The target is a TIGR00156 family protein from Arcobacteraceae. Its binding site spans a helix and the following loop, a tryptophan-bearing turn between two strands, and a nearby pair of lysines.

Target sequence: MKKSLILASLLFASTTVFADFTGNTSESKSQGGFSGPSISKTTIEQAKTLKDDKPVVIKGKIIKHLGKDKYLFSDSSGEITIEIDHDDWRGVNVGPEDTITIYGEIDKDWNSIEIDVDSVKK

Starting antibody Fv: VH: EVQLVQSGAEVKKPGESLKISCKGSGYKFALHGLGWVRQMPGKGLEWMGMIFPEDGEARYSPSFQGQVTISADKSITTAYLQWSSLKASDTAMYYCARIWFHNDESGEQPWGQGTLVTVSS VL: DIVMTQTPLSSPVTLGQPASISCRSSQSLLNKDDNQLLSWLQQRPGQPPRLLIYKASNRGSGVPDRFSGSGAGTDFTLKISRVEAEDVGVYYCMQSVKAPFTFGGGTKVEIK

Structure prediction before any mutation:
């Protein structure tokens, strides 16, 4: 599973840098989504053009629960299936009227283009 | 109307190169997967691989990895199947088909008309 | 790769009588969304394949209702309730749950 990093990853990349971030503004331990350097936000249509595993940041709405950890996510350009593991919600509650930003990566297979969501922010 | 139109039949000798084409129309070509299927004479169907034209990366069934090259030119909405050195065993009908997404409820899967490739001395 | 096994290899049928084709897979074709990712294709003589059934039981666009699919997990069936002359051809099952997609070996339906 790719993360963050990241997280750590990013690693590579940049996880040690997280301790050095001066822009961290939260007084709580919780940080929704990525707080370090990030890619530009994209539309769903643009995200579908990216290669497998590329990171994405998309603003839109969850319009339907598709079952298990999968949801239908929508913006003005289209719709895409997203997968959000229970732990990746981080206690954020989302209804169909809420505009949210998802952080994750494109997951392409022969028959699907989806987003594996790492975090959600209102 | 969605259409996939393939290039014409080919008669080749072993060792020759070949590139056959599949031109899509009536849909957003770059946003849909397109695959190639082989049918050897008198035999069944086998997926060779596929491509998402926008990202340009091909994916292959293991038995075809290294045997063919799948590519696409999205500016002319065309996908390609290419051999650098044909063998007699490459004699077959080749189809292109739009890959079915698992969440697609349209009930449609476009196929090309087929390209017969005959490789003989 | 998921192995798909069809039976019978050949199904000679009298016009107007039913035909039944079986497909077994080496692994479950149920995906995470509880869909059975099994398709049936028809290939008439000299023609490209045509989608008949998707997700085990849904008819493709323009497919007559004499074609029906059923099954789950690893065992699937295509039925033609009353075979017509235009139904002659080879029928393939295909899985799309895991790449590479794979076909069954085909079942030839012919009029006897």
């Amino acid at each position: 599973m790719k993360k963050s990093l990241i997280l750590a990853s990013l690693l590579f990349a940049s996880t040690t840098v997280f301790a050095d971030f001066t822009g961290n503004t939260s007084e709580s331990k919780s940080q929704g989504g990525f707080s370090g350097p990030s890619i530009s936000k994209t539309t769903i249509e643009q995200a579908k053009t990216l290669k497998d595993d590329k990171p994405v940041v998309i603003k839109g709405k969850i319009i339907k629960h598709l079952g298990k950890d999968k949801y239908l996510f929508s913006d003005s350009s289209g719709e895409i299936t997203i997968e959000i593991d229970h732990d990746d919600w981080r206690g954020v509650n989302v209804g169909p009227e809420d505009t949210i930003t998802i952080y994750g990566e494109i997951d392409k297979d022969w028959n699907s283009i989806e987003i594996d969501v790492d975090s959600v922010k209102k | 109307e969605v259409q996939l139109v393939q290039s014409g039949a080919e008669v080749k000798k072993p060792g020759e190169s070949l590139k056959i084409s599949c031109k899509g129309s009536g849909y957003k070509f770059a946003l849909h997967g397109l695959g190639w299927v082989r049918q050897m004479p008198g035999k069944g169907l086998e997926w060779m691989g596929m491509i998402f034209p926008e990202d340009g990366e091909a994916r292959y069934s293991p038995s075809f990895q290294g045997q063919v090259t799948i590519s696409a030119d999205k500016s002319i909405t065309t996908a390609y199947l290419q051999w650098s050195s044909l063998k007699a065993s490459d004699t077959a009908m080749y189809y292109c088909a739009r890959i079915w997404f698992h969440n697609d409820e349209s009930g449609e899967q476009p196929w090309g008309q087929g390209t017969l490739v005959t490789v003989s001395s | 790769d998921i192995v798909m096994t069809q039976t019978p290899l050949s199904s000679p049928v009298t016009l107007g009588q039913p035909a039944s084709i079986s497909c077994r897979s080496s692994q479950s074709l149920l995906n995470k969304d509880d869909n059975q990712l099994l398709s049936w294709l028809q290939q008439r003589p000299g023609q490209p394949p045509r989608l008949l059934i998707y997700k085990a039981s849904n008819r493709g666009s323009g497919v007559p209702d004499r074609f029906s699919g059923s099954g789950a997990g690893t065992d699937f069936t295509l039925k033609i309730s009353r075979v017509e002359a235009e139904d002659v051809g080879v029928y393939y099952c295909m899985q799309s749950v895991k790449a590479p997609f794979t076909f069954g070996g085909g079942t030839k339906v012919e009029i006897k």

Antibody residues are marked heavy or light, and all others belong to the target. Numbering is sequential along each chain. Every structure and outcome here is computed, and none has been confirmed by experiment. The starting design is the first lead.

Mutant 1 combines heavy Arg59→Met and light Lys32→Val. The arginine lies against Trp110, while the lysine touches Lys70 and forms a salt bridge with Glu83. How do uncharged replacements fare?

Prediction: Computed binding goes down. The complex cannot be modelled with confidence, so no new contacts are available to explain the drop.

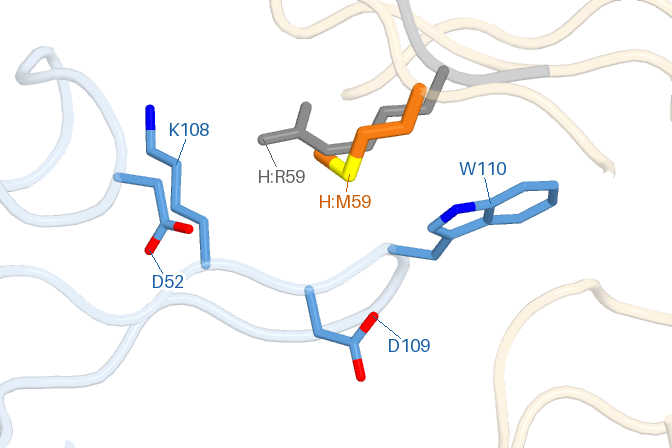
Heavy Arg59→Met near Asp52, Lys108 and Trp110, with the old side chain gray, the new one orange and target residues blue. Only one of the repeated predictions is pictured each time, with dashes for its possible hydrogen bonds; some don't hold up in repeat predictions, and the text doesn't count them.

Mutant 2 pairs heavy Glu57→Asp with heavy His102→Val. The glutamate grazes Lys51. The histidine touches Asn111 and Ser112, hydrogen-bonds to Glu114 and pairs backbones with Asn111. What do smaller side chains do?

Prediction: Computed binding is about level, and the lead stays. The aspartate has no lasting contact, while the valine keeps the backbone bond. The histidine side chain appears dispensable.

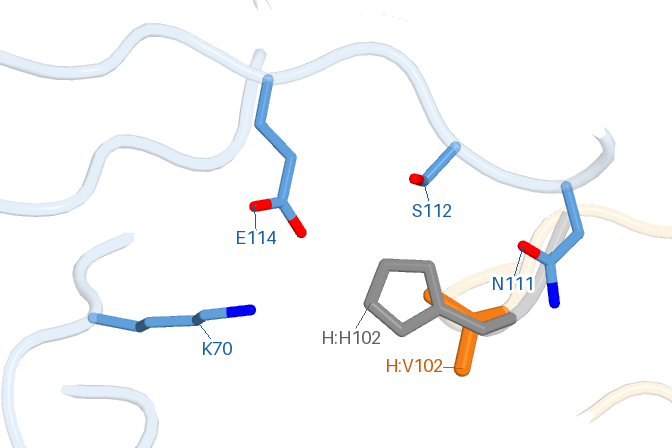
Heavy His102→Val beside Asn111, Ser112 and Glu114.

Mutant 3 carries only heavy Glu54→Gly. The glutamate rests against Thr49 in the helix. What follows from removing its side chain?

Prediction: Predicted affinity rises sharply, making this the current lead. The glycine only brushes Thr49, but heavy Leu31 now meets Glu45, and light Lys32 gains a backbone hydrogen bond to Lys68. Shedding bulk and charge, or gaining flexibility, may let the antibody settle better against the helix.

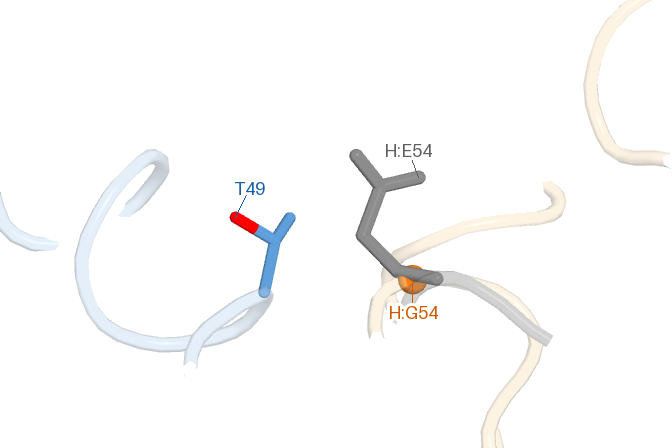
Heavy Glu54→Gly beside Thr49.

Mutant 4 makes the swaps heavy Arg59→Leu and heavy Phe101→Asn. The arginine contacts Lys108 and Trp110, and the phenylalanine covers Asn111, Ser112 and Ile113. How does this pair compare with the current lead?

Prediction: The calculation strongly disfavors it. The leucine retains only Trp110 and the new asparagine scarcely reaches the turn, although heavy Asn103 gains a hydrogen bond to Glu114. Thinner packing at either position could be responsible.

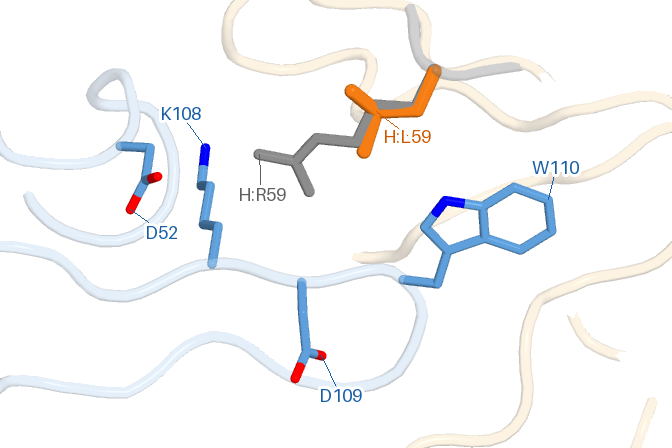
Heavy Arg59→Leu near Asp52, Lys108 and Trp110.

Mutant 5 is heavy Ala30→Ser, at a residue in faint contact with Thr49. Does adding a hydroxyl matter?

Prediction: Predicted affinity hardly moves, and the swap is not kept. The serine touches Thr49 just as lightly, apparently finding no hydrogen-bond partner on the target.

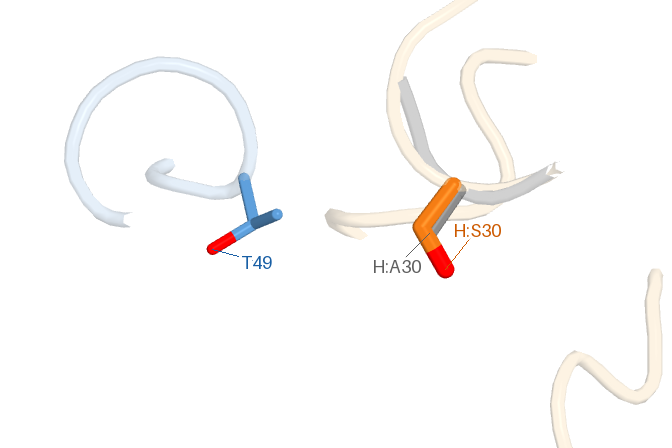
Heavy Ala30→Ser beside Thr49.

Mutant 6 joins heavy Phe52→Leu to heavy Phe101→Gly. The first ring lies on Lys108, Asp109 and Ile113, the second on Asn111, Ser112 and Ile113. What happens without them?

Prediction: This mutant is predicted to bind far more weakly. The leucine keeps Lys108 and Ile113, the glycine merely skims Asn111, and heavy Asn103 again bonds to Glu114. Reduced coverage of the strands and turn is the likely cost, though it cannot be divided between the swaps.

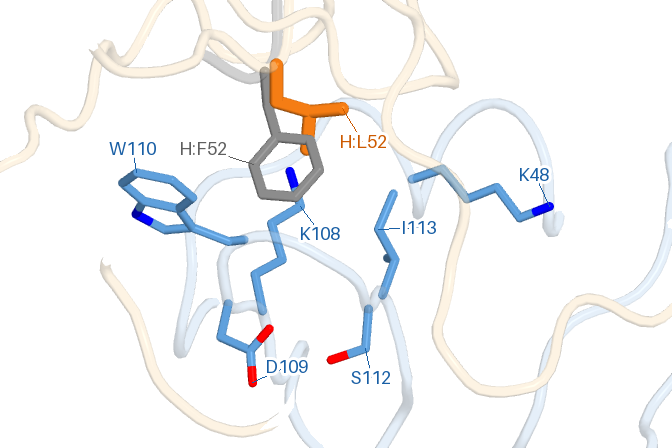
Heavy Phe52→Leu near Lys108, Asp109 and Ile113.

Mutant 7 has heavy Leu31→Phe and heavy Asp55→Gln. The leucine touches Glu45 and Lys48, while the aspartate contacts Lys51 and forms a salt bridge with Lys108. How are larger residues received?

Prediction: Computed binding falls steeply. The phenylalanine keeps the same neighbours, and the glutamine touches Thr49 and Lys51 and hydrogen-bonds to Lys108. Heavy Glu57 and heavy Trp100 gain polar contacts, while light Lys32 loses its bond to Lys68. These mixed changes do not readily explain so large a fall.

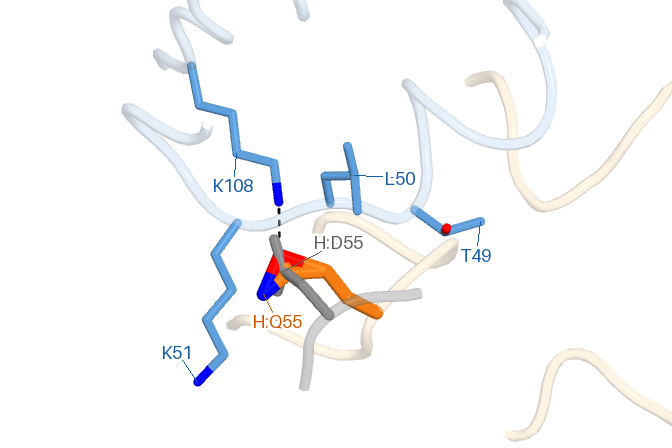
Heavy Asp55→Gln near Thr49, Lys51 and Lys108.

Mutant 8 combines heavy Arg59→Ile and heavy Asn103→Thr. The arginine sits against Lys108 and Trp110, and the asparagine hydrogen-bonds to Thr81. What do these branched side chains bring?

Prediction: The pair is heavily disfavored by the calculation. The isoleucine holds only Trp110, the threonine just grazes Thr81 and Glu114, and light Lys32 loses its salt bridge to Glu83. Alongside mutants 1 and 4, this suggests that a hydrophobic residue cannot stand in for heavy Arg59, although each case includes another swap.

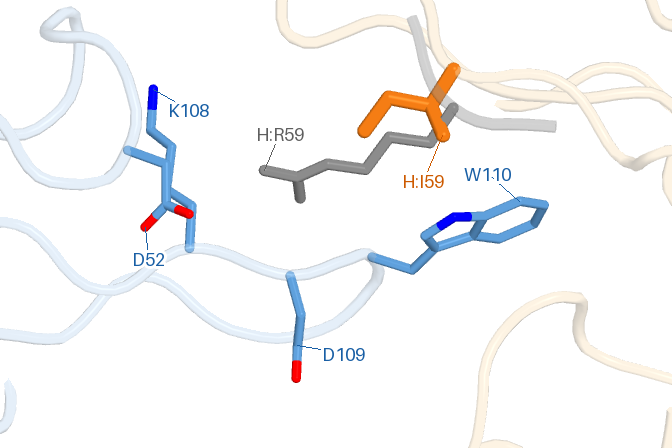
Heavy Arg59→Ile near Asp52, Lys108 and Trp110.

Mutant 9 pairs heavy Asp55→Ser with heavy His102→Val. The aspartate touches Lys51 and pairs its charge with Lys108, while the histidine hydrogen-bonds to Asn111 and Glu114. What is the combined effect?

Prediction: Computed binding goes up, and both swaps enter the current lead. The serine keeps Lys51, hydrogen-bonds to Lys108 and pairs backbones with Thr49, while the valine preserves the backbone bond to Asn111. Heavy Phe52 loses Asp109, but heavy Glu57 gains a salt bridge to Lys108 and a hydrogen bond to the Asp52 backbone. A small polar residue at heavy 55 may let this network form, though the serine is never tested alone.

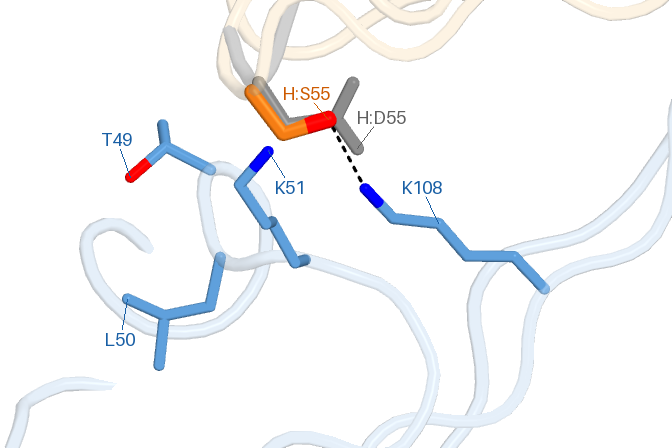
Heavy Asp55→Ser near Thr49, Lys51 and Lys108.

Mutant 10 carries heavy Glu57→Gln and light Leu37→His. The glutamate engages Lys51, Asp52 and Lys108, whereas the leucine only brushes Asn111. How does the interface respond?

Prediction: Predicted affinity falls a long way. The glutamine keeps Lys51 and the bond to the Asp52 backbone but cannot form the salt bridge. The histidine still just brushes Asn111, and light Lys32 loses its links to Lys68 and Glu83. The missing charge beside Lys108 is a plausible cause, but the light-chain swap may contribute.

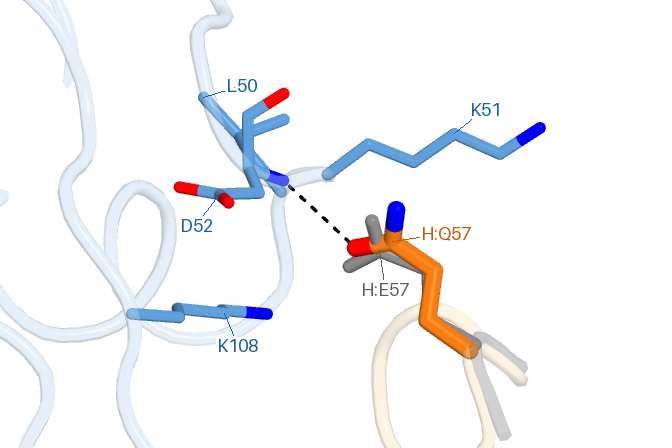
Heavy Glu57→Gln near Lys51, Asp52 and Lys108.

Mutant 11 makes the swaps heavy Leu31→Ile and heavy Trp100→Lys. The leucine rests on Glu45 and Lys48, and the tryptophan has marginal contact with Asn111. Where does this pair land?

Prediction: It is predicted to bind more tightly and becomes the current lead. The isoleucine keeps Lys48, heavy Lys28 now packs against Glu45, and the new lysine has no persistent target contact. The fit along the helix may improve, but the contacts do not reveal which swap helps.

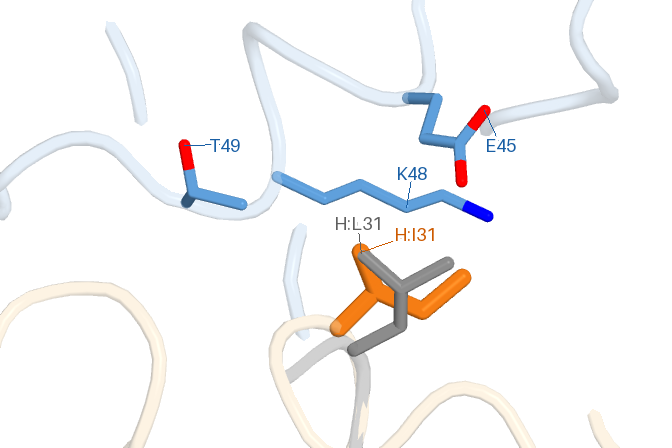
Heavy Leu31→Ile beside Glu45, Lys48 and Thr49.

Mutant 12 has light Lys32→Ser and light Asp34→Gly. Both old residues engage Lys68, the lysine through a backbone hydrogen bond and the aspartate through a salt bridge. How much do those links count?

Prediction: Computed binding is essentially unchanged, so the lead stands. The serine skims Lys68 and Lys70, and the glycine makes no stable contact. This patch seems to contribute little overall, perhaps because water competes for its charges.

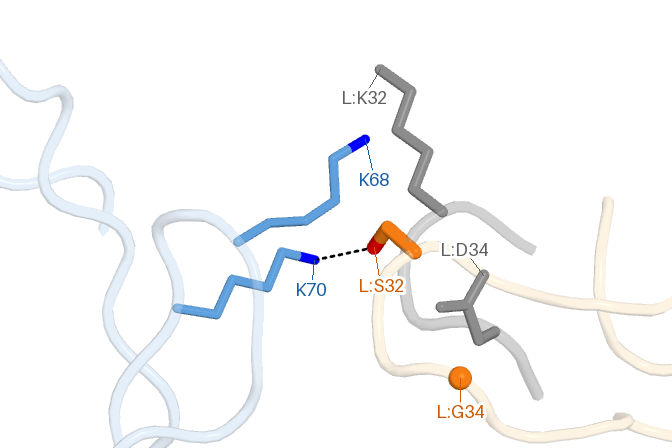
Light Lys32→Ser and light Asp34→Gly near Lys68 and Lys70.

Mutant 13 joins heavy Phe101→Asp to heavy Asn103→Arg. The ring covers Asn111, Ser112 and Ile113, while the asparagine now only grazes Thr81. What do charges do here?

Prediction: The calculation shows no clear preference, and neither swap is kept. The aspartate makes little contact, but the arginine reaches Leu66, heavy Phe52 regains Asp109 and heavy Ile99 meets Asn111. These gains may offset the missing ring, which is evidently not required in every setting.

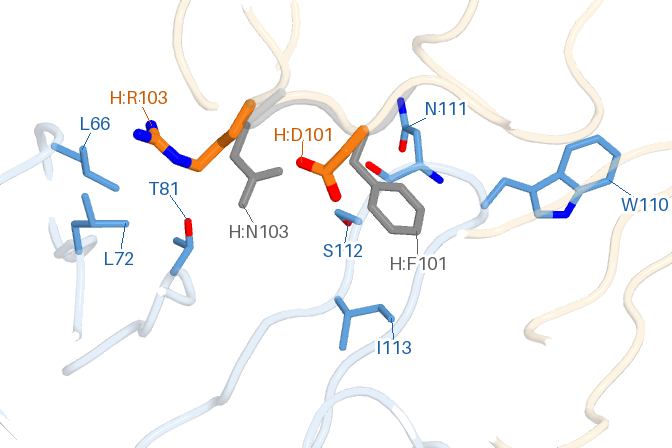
Heavy Phe101→Asp and heavy Asn103→Arg near Leu66, Thr81, Asn111 and Ile113.

Mutant 14 combines heavy Val102→Gln and light Phe101→His. The valine touches Asn111 and pairs with its backbone, and the phenylalanine lies against Trp110 and Asn111. Does added polarity make a difference?

Prediction: Predicted affinity holds steady, leaving the lead in place. The histidine keeps the ring's contacts, and the glutamine retains Asn111 while adding Ser112 and a hydrogen bond to Glu114. Light-chain contacts with Lys68 and Lys70 are lost. The backbone bond, shared by every residue tried at heavy 102, probably matters more than the side chain.

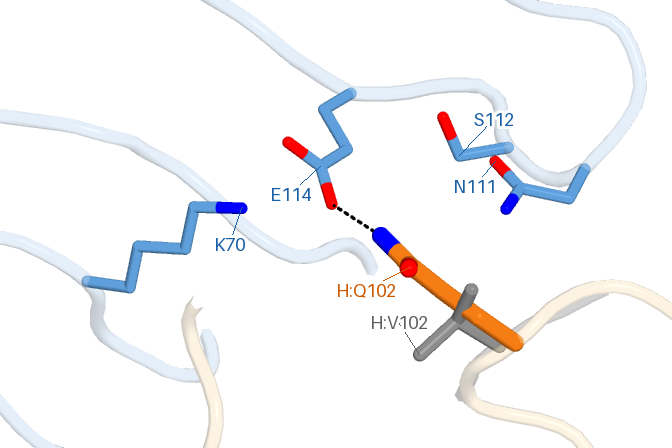
Heavy Val102→Gln beside Asn111, Ser112 and Glu114.

Mutant 15 pairs heavy Phe101→Tyr with light Ala99→Gly. The phenylalanine spans Asn111 to Ile113, and the alanine touches Trp110. What comes of adding a hydroxyl and removing a methyl?

Prediction: Computed binding stays about the same, as does the choice of lead. The tyrosine covers the same stretch, while the glycine largely lets go of Trp110. New hydrogen bonds, from heavy Arg59 to the Lys108 backbone and from the light Val97 backbone to Asn111, may compensate.

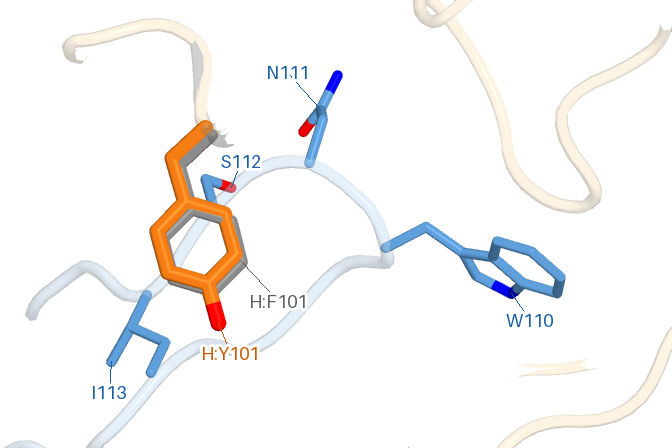
Heavy Phe101→Tyr beside Trp110, Asn111, Ser112 and Ile113.

Mutant 16 is heavy Lys28→Arg. The lysine packs against Glu45 and forms a salt bridge with it. Does the kind of positive side chain matter?

Prediction: Predicted affinity is much the same, and the lysine stays. The arginine keeps the salt bridge without the packing, suggesting that either residue serves.

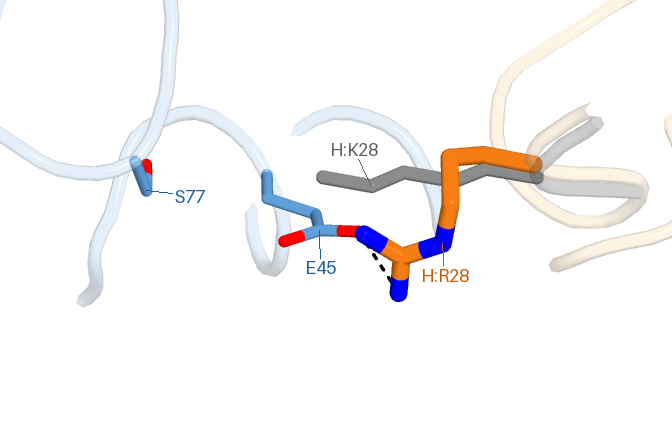
Heavy Lys28→Arg near Glu45 and Ser77.

The best design overall is mutant 11, which carries Leu31→Ile, Glu54→Gly, Asp55→Ser, Trp100→Lys and His102→Val, all in the heavy chain. Its interface is modelled with confidence, and it is predicted to bind far more tightly than the start.

Final sequences: VH: EVQLVQSGAEVKKPGESLKISCKGSGYKFAIHGLGWVRQMPGKGLEWMGMIFPGSGEARYSPSFQGQVTISADKSITTAYLQWSSLKASDTAMYYCARIKFVNDESGEQPWGQGTLVTVSS VL: DIVMTQTPLSSPVTLGQPASISCRSSQSLLNKDDNQLLSWLQQRPGQPPRLLIYKASNRGSGVPDRFSGSGAGTDFTLKISRVEAEDVGVYYCMQSVKAPFTFGGGTKVEIK

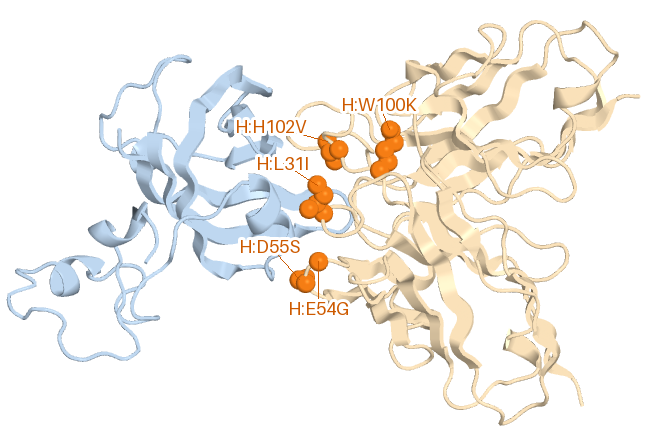
The final complex, with the target pale blue, the antibody pale orange and side chains that differ from the start as orange spheres.

The predictions favor a binder that surrounds the Trp110 turn with aromatic and other nonpolar surfaces. Heavy Trp47, Met50 and Arg59 and light Ala99, Pro100 and Phe101 enclose the tryptophan, while heavy Phe52 and Phe101 cover the adjoining strands. The backbones of heavy 102 and light Ser96 hold Asn111, and heavy 102 accepts varied side chains.

Toward the helix and its loop, the predictions favor glycine at heavy 54, the one large gain traced to a single swap. Paired swaps point less firmly to a small polar residue at heavy 55, an aliphatic one at heavy 31, and complementary charges, with heavy Glu57 facing Lys108 and heavy Arg59 facing Asp52. Either lysine or arginine suits heavy 28 opposite Glu45, and the light-chain contacts with Lys68 look optional.

The calculation argues against glutamate at heavy 54 and, on the evidence of pairs, against hydrophobic replacements at heavy 59, a neutral heavy 57, enlarging heavy 31 and 55 together, and removing the heavy 101 ring without compensating contacts.